# Reading the interface of a minibinder for an archaeal PIN-family protein

The starting design is a 71-residue minibinder that lays two helices against its target, a putative PIN-family toxin component of an archaeal toxin-antitoxin system.

Target sequence: MRLVIDTNIIISALISNSVRRSVLMNSDFELITPEYTYAEIMNHSELIKKKAKLTSEDLQYIMDILFSRITIYPNDEYADCYPMAQEIMKDIDPDDAPFLALAMKTKVDGIWSEDKGFMRQSRVKVYRTVDLVEFMENNVQFSNSAKWS

Starting design: MRVFTRLEADFIDMIARAYIQLYPAALAEGGEEGKRKLRRRHKRIALQFADEFGLDPSLVEEVFRTAKRRL

Computed backbone of the complex, before any changes:
């Protein structure tokens, strides 16, 4: 399953949300994000460090671990979808347009987000963390292969 | 050879990928000392992740074996 991961999911996993860390770790998910996500996280790094009770070195190291599972797309890769994504998100949350643009450009299976704003658009399916946990439980296919044989 | 659960295999792969990504810079900047510093920090954080997921801490040694095979 190929998913665009939003900034707040990554921040939650940085702070130590173990459920989101486990979903992010799971190899059934191919995770992608726009390049400005990294800059957005770094703009909030002092708040994240305080909330997580992390040093700057440990925060950077945990970021490197989590981003080993996430492919960062340059803005140019989805620029042609950005005007339409902006129009869709204009009255919802225009700051989220890059995520929708990337999702439409790459034709992912969905956006991984808890944001109700993304749920107000219909161009791309939105998966909450609970939906992905359910997918993981149902996608015990190597065990299910034994069940079907 | 040990057979790993899916959770164990995904843990090993994620943590090993991060180590492999950081290894060239650690070597270039600090040589053998840079490598030892990287290993100590990575081991500490890998053990924290394993504990959080209820995984056997011995999996952290498999992370390093996996990283060595891929380097």
């Amino acid at each position: 399953m190929r998913l665009v991961i939003d900034t707040n999911i990554i921040i939650s996993a940085l702070i130590s949300n173990s459920v989101r860390r486990s979903v992010l770790m799971n190899s059934d998910f191919e995770l992608i994000t726009p390049e400005y996500t990294y800059a957005e996280i770094m703009n909030h790094s002092e708040l994240i460090k305080k909330k997580a009770k992390l040093t700057s070195e440990d925060l950077q190291y945990i970021m490197d671990i989590l981003f080993s599972r996430i492919t960062i797309y340059p803005n140019d890769e989805y620029a042609d979808c950005y005007p339409m994504a902006q129009e869709i998100m204009k009255d919802i949350d225009p700051d989220d347009a890059p995520f929708l643009a990337l999702a439409m450009k790459t034709k992912v299976d969905g956006i991984w987000s808890e944001d109700k704003g993304f749920m107000r658009q219909s161009r791309v399916k939105v998966y909450r963390t609970v939906d992905l946990v359910e997918f993981m439980e149902n996608n015990v296919q190597f065990s299910n292969s034994a069940k079907w044989s | 050879m040990r057979v790993f659960t899916r959770l164990e295999a995904d843990f090993i792969d994620m943590i090993a990928r991060a180590y492999i990504q950081l290894y060239p810079a650690a070597l270039a900047e600090g040589g053998e000392e840079g490598k030892r510093k990287l290993r100590r920090r990575h081991k500490r954080i890998a053990l924290q992740f394993a504990d959080e997921f209820g995984l056997d801490p011995s999996l952290v040694e498999e992370v390093f074996r996996t990283a060595k095979r891929r380097l």

The binder's first helix runs from the target's loop at Asn26 to Asp28, across Met25, to the target helix bearing Tyr61 and Ile65. Its second helix also meets that helix and reaches target Arg21. All structures and outcomes here are computed predictions, unverified by measurement.

Every replacement is in the binder. Each mutant is built from and compared with the current lead, initially the starting design.

## 1. Position 49

True or false: changing phenylalanine 49 to glutamate is predicted to improve on the current lead? False, it is predicted to fall far short. Phe49 rests against target Arg21, Ile62, Ile65 and Leu66, and the mutant has no reliable bound arrangement. Burying a charge in this largely hydrophobic patch probably costs more than pairing with Arg21 could repay.

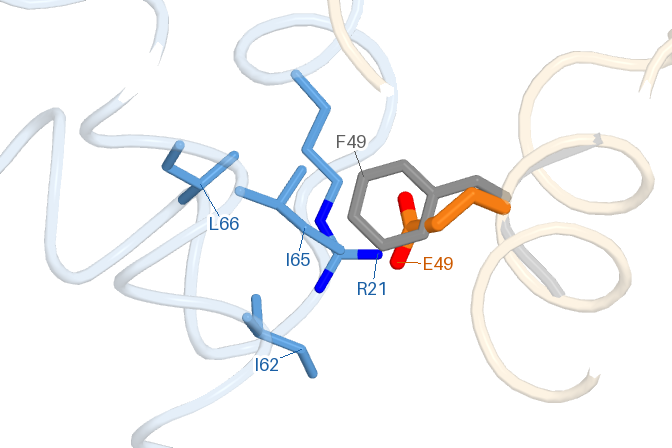
Phenylalanine 49 (gray) to glutamate (orange), overlaid on the earlier pose, with target Arg21, Ile62, Ile65 and Leu66 (blue). The close-ups each come from a single predicted structure, whose polar contacts are dashed; only those that persist from model to model count as bonds in the text.

## 2. Positions 6 and 45

True or false: with arginine 6 to lysine and isoleucine 45 to phenylalanine, predicted binding falls below the current lead's? True, it is modelled as weaker. Arg6 forms a salt bridge with target Asp28, and Ile45 touches target Tyr61. The mutant's placement is uncertain, and neither replacement can be blamed separately.

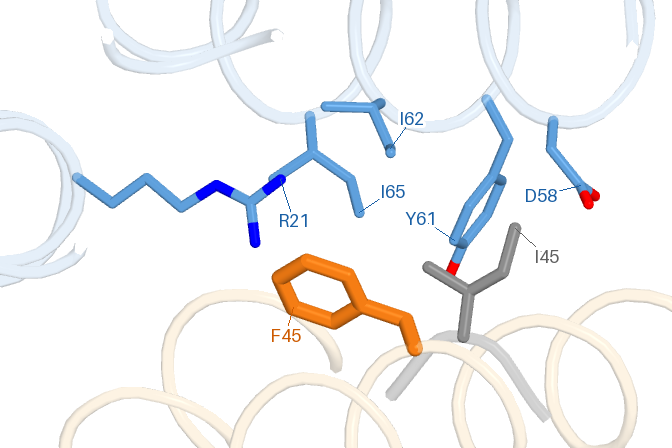
Isoleucine 45 to phenylalanine, with target Asp58, Tyr61, Ile62 and Ile65.

## 3. Positions 52 and 53

Would glutamate 52 to glutamine with phenylalanine 53 to methionine weaken or strengthen binding? Weaken it, the prediction says. Glu52 pairs with target Arg21 and hydrogen-bonds to the backbone of Ser18, while Phe53 covers target Arg21, Ser22 and Met25. No dependable complex emerges, perhaps for want of the charge, the ring or both.

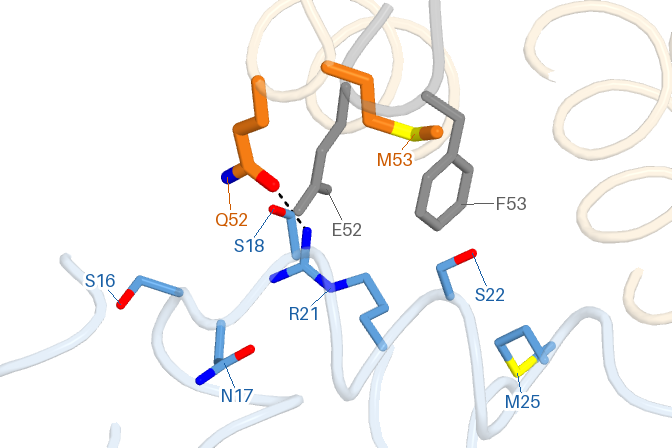
Glutamate 52 to glutamine and phenylalanine 53 to methionine, with target Ser18, Arg21, Ser22 and Met25.

## 4. Positions 6, 15 and 20

What is the expected effect of arginine 6 to lysine, isoleucine 15 to methionine and isoleucine 20 to valine? They are expected to enhance binding greatly, and all three enter the current lead.

Lys6 keeps the salt bridge to target Asp28 and adds a hydrogen bond to target Ser27. Met15 touches target Ile65 as isoleucine does, and position 20 has no lasting contact in either form. Binder Met14 loses a backbone hydrogen bond to target Ser68. The new loop bond or methionine's flexibility may help, but their contributions cannot be separated.

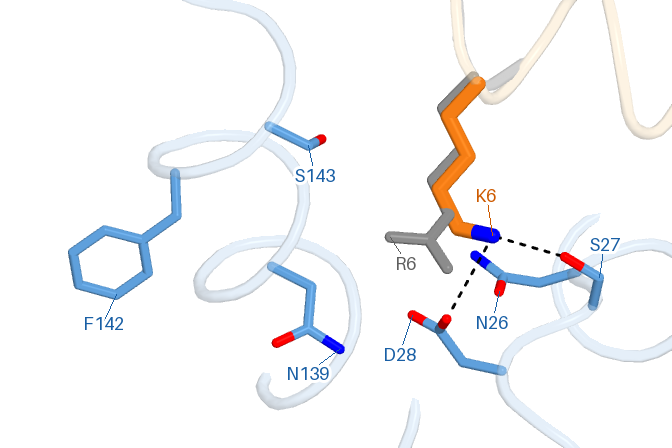
Arginine 6 to lysine, with target Asn26, Ser27 and Asp28.

## 5. Position 48

How does glutamine 48 to glycine affect the bound state? The modelled complex is greatly destabilised. Gln48 makes no persistent target contact, so contacts do not explain why the mutant lacks a clear fit. Glycine may loosen the second helix just beside binder Phe49.

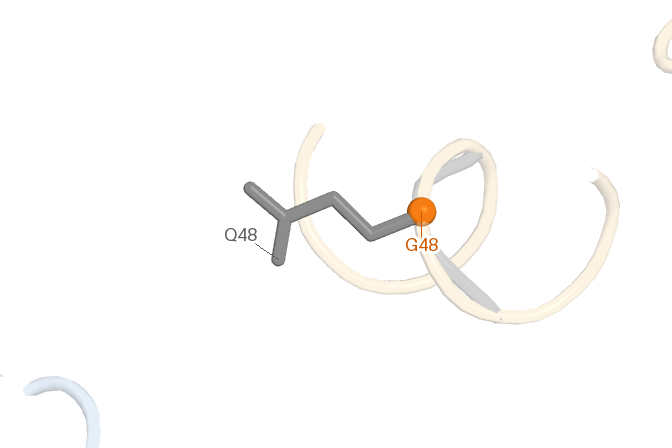
Glutamine 48 to glycine, overlaid on the earlier pose.

## 6. Positions 10 and 53

Do aspartate 10 to asparagine and phenylalanine 53 to valine make a stronger predicted binder than the current lead? No, a far weaker one. Asn10 retains one hydrogen bond to target Ser27 but loses aspartate's bond to its backbone, and binder Lys6 loses its bond to that serine. Val53 reaches target Met25 but no longer Arg21 or Ser22. Either set of losses could outweigh the contact gained between binder Phe49 and target Leu66.

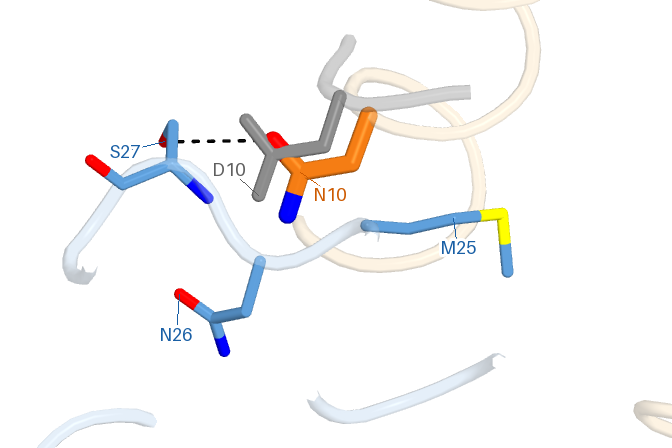
Aspartate 10 to asparagine, with target Met25, Asn26 and Ser27.

## 7. Positions 17, 38 and 52

True or false: a mutant combining arginine 17 to tryptophan, leucine 38 to phenylalanine and glutamate 52 to arginine would outperform the current lead? False, it is predicted to do far worse. Arg17 hydrogen-bonds to the backbone of target Ser68, Leu38 touches target Tyr61, and Glu52 pairs with target Arg21. The mutant cannot be placed reliably. Arg52 probably turns attraction into repulsion, though either new ring might also crowd the interface.

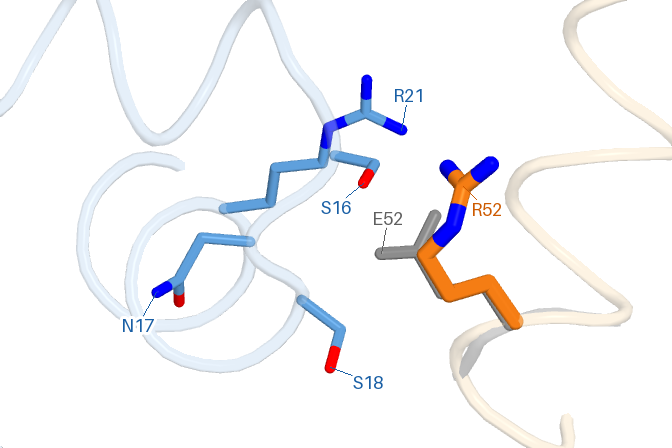
Glutamate 52 to arginine, overlaid on the earlier pose, with target Ser18 and Arg21.

## 8. Position 41

True or false: with arginine 41 to lysine, predicted binding no longer keeps up with the current lead's? False, it is predicted to improve, and Lys41 is carried forward. Arginine bridges to target Glu57 and Asp58, whereas lysine pairs only with Glu57 and lies against it. Both touch target Tyr61. Binder Ile45 and Phe49 now reach target Ile65 and Leu66 respectively, suggesting that the slimmer side chain lets the helix settle better.

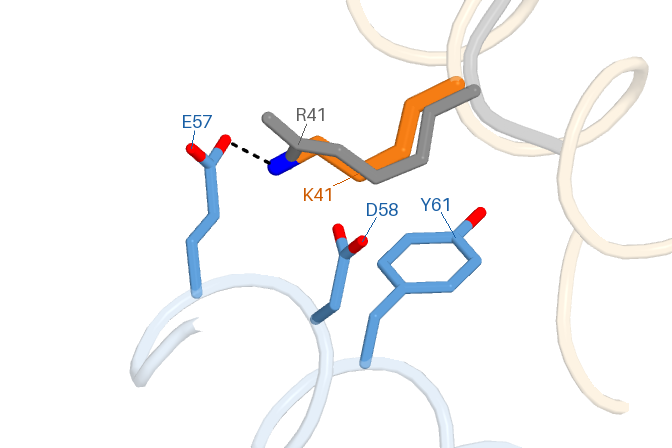
Arginine 41 to lysine, with target Glu57, Asp58 and Tyr61.

## 9. Position 35

Would lysine 35 to valine make predicted binding weaker or stronger? Probably neither, so the current lead stays. Neither side chain engages the target consistently, which fits the tie, although binder Phe49 loses touch with target Leu66.

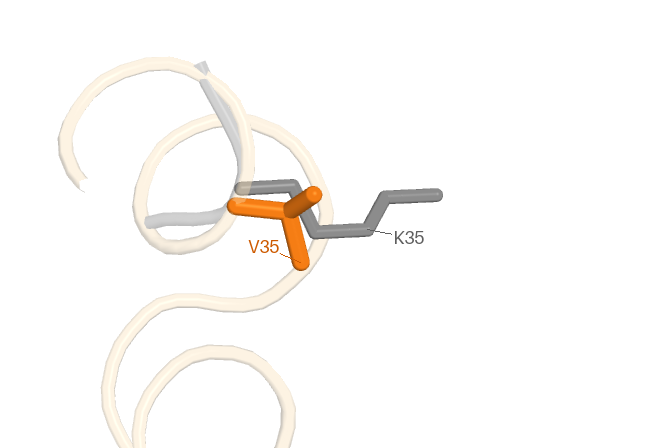
Lysine 35 to valine in close-up.

## 10. Positions 3 and 45

What should we expect from valine 3 to glutamine with isoleucine 45 to methionine? Binding is expected to diminish sharply. Val3, in a binder loop, touches target Lys147, while Ile45 sits against target Tyr61 and Ile65. The mutant has no trustworthy pose. Added polarity at 3 or flexibility at 45 could disturb that packing.

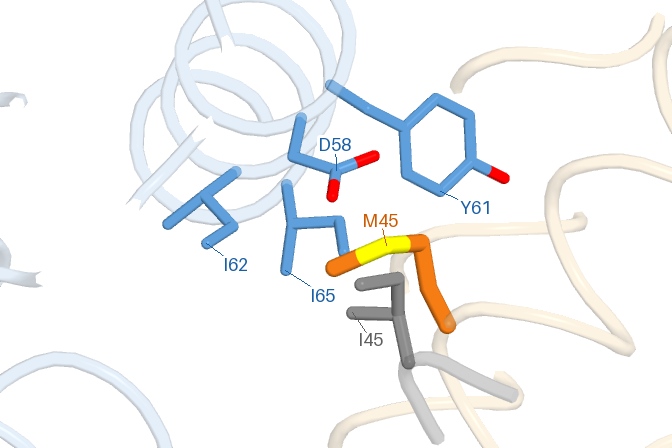
Isoleucine 45 to methionine, with target Asp58, Tyr61, Ile62 and Ile65.

## 11. Position 21

What does glutamine 21 to leucine do to the bound state? It is predicted to destabilise it severely. Gln21, on the first helix, lies against target Ser68, and with leucine the docking becomes uncertain. An amide may suit this polar neighbour better, but that contact hardly explains so large a loss.

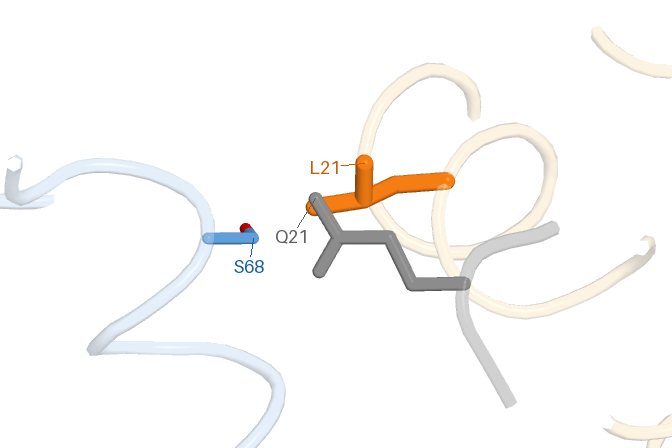
Glutamine 21 to leucine, with target Ser68.

## 12. Position 18

Is the alanine 18 to tyrosine mutant a stronger binder than the current lead? No, it is computed to be much weaker. Ala18 fits its methyl group against target Ile65, and the mutant finds no convincing fit. A bulky ring probably wedges the two proteins apart.

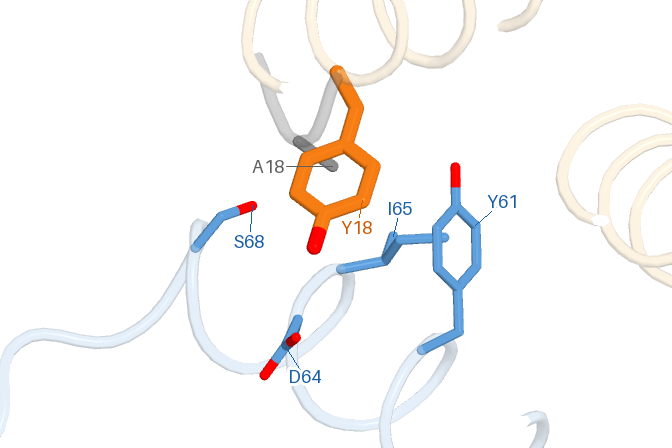
Alanine 18 to tyrosine, with target Tyr61, Asp64, Ile65 and Ser68.

## 13. Position 10

True or false: the aspartate 10 to tryptophan mutant would outperform the current lead? False, it is predicted to underperform badly. Asp10 nestles against target Met25, Asn26 and Ser27, hydrogen-bonding to the serine's backbone and side chain. Tryptophan cannot accept hydrogen bonds as a carboxylate does and is probably too large, which may be why no clear complex appears.

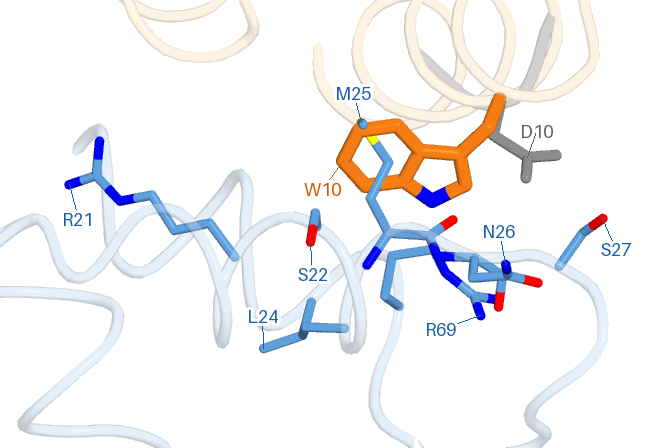
Aspartate 10 to tryptophan, overlaid on the earlier pose, with target Met25, Asn26 and Ser27.

## 14. Positions 18 and 42

True or false: with alanine 18 to glycine and histidine 42 to phenylalanine, predicted binding drops below the current lead's? True, by a wide margin. Glycine removes the methyl that meets target Ile65 and may soften the helix. Phenylalanine cannot reproduce the hydrogen bond from His42 to target Tyr61. Either could account for the mutant's uncertain placement.

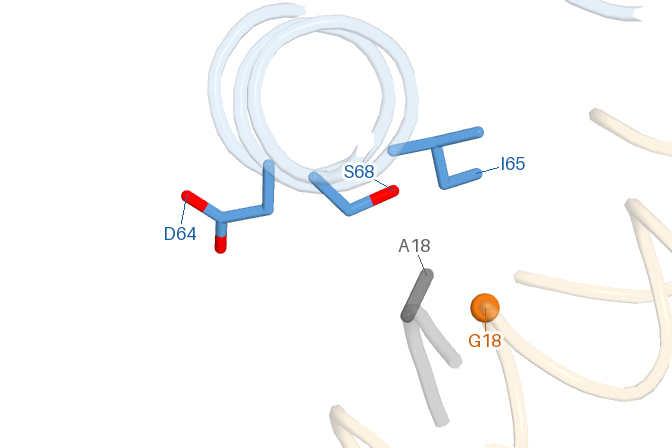
Alanine 18 to glycine, with target Asp64, Ile65 and Ser68.

## 15. Position 11

Would the phenylalanine 11 to serine mutant bind more weakly or more strongly? Far more weakly, by prediction. Phe11 joins binder Leu7, Met14 and Phe53 around target Met25. A small polar serine probably opens a gap in this hydrophobic cluster, and no reliable pose remains.

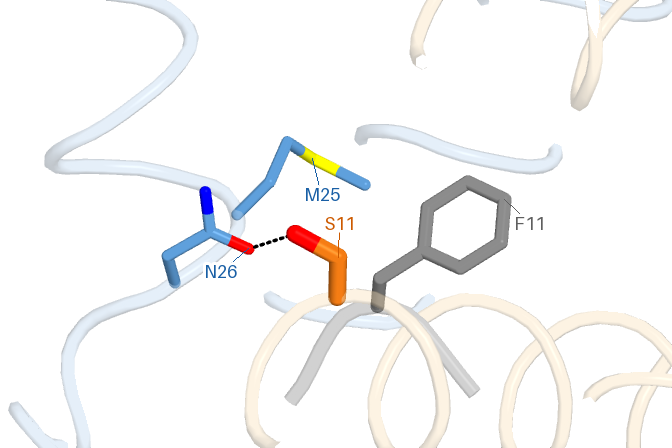
Phenylalanine 11 to serine, with target Met25 and Asn26.

## 16. Positions 35 and 45

What is the expected effect of lysine 35 to valine with isoleucine 45 to phenylalanine? Binding is expected to improve, and both join the current lead. Phe45 keeps isoleucine's contacts with target Tyr61 and Ile65 and adds Asp58 and Ile62, while binder Phe49 gives up Ile62.

Val35 still has no lasting contact and is neutral alone in mutant 9, so the broader ring probably supplies the gain. Yet Phe45 also appears in mutant 2, which fares worse than its parent. Its benefit may depend on replacements absent there, such as Met15 or Lys41.

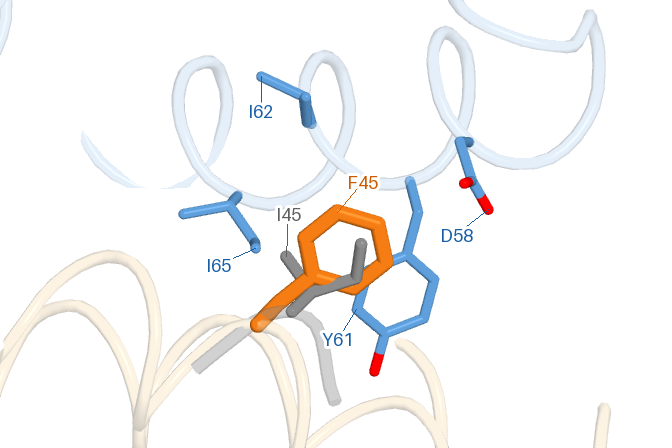
Isoleucine 45 to phenylalanine, with target Asp58, Tyr61, Ile62 and Ile65.

## 17. Position 22

How does leucine 22 to tyrosine affect the bound state? The modelled complex is destabilised, and the current lead stands. Tyr22 keeps leucine's contacts with target Tyr61 and Asp64 and adds a hydrogen bond to Asp64, but binder Gln21 parts from target Ser68. Accommodating the ring may cost more than the new bond returns.

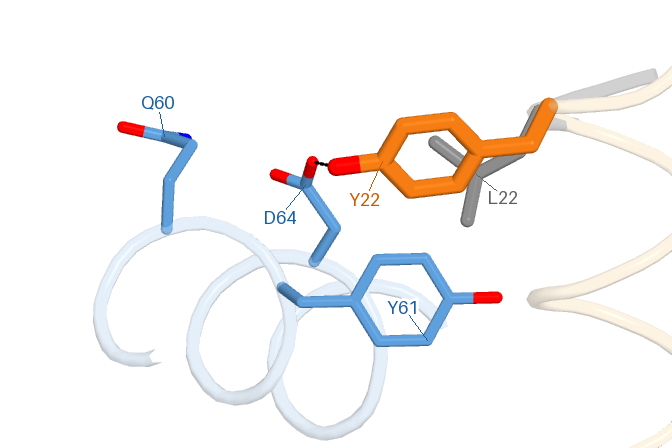
Leucine 22 to tyrosine, with target Gln60, Tyr61 and Asp64.

## What this target wants from a binder

Mutant 16 is the best design overall, predicted to bind far better than the start. It carries the replacements Lys6, Met15, Val20, Val35, Lys41 and Phe45.

Final sequence: MRVFTKLEADFIDMMARAYVQLYPAALAEGGEEGVRKLRRKHKRFALQFADEFGLDPSLVEEVFRTAKRRL

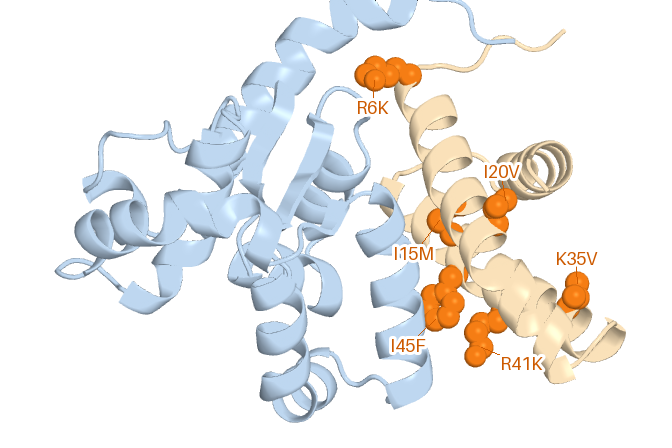
The final complex, with the target pale blue, the binder pale orange and side chains that differ from the start as orange spheres.

The predictions favor a hydrophobic centre. Binder Phe11 and Phe53 gather around target Met25, while Phe49 and, in a suitable background, Phe45 cover the target surface from Tyr61 to Leu66. Binder position 18 appears to need a small side chain against target Ile65.

Around that centre, they favor matched polar partners: binder Lys6 and Asp10 at the target's Ser27 and Asp28 loop, Lys41 at target Glu57, Glu52 at target Arg21, His42 at target Tyr61 and Gln21 beside target Ser68. The evidence for positions 6, 42, 52 and 53 comes only from combined replacements.

They disfavor a negative charge at binder position 49, a small polar residue at 11, leucine at 21, large rings at 10, 18 and 22, and glycine within the helices, even at a position with no lasting target contact.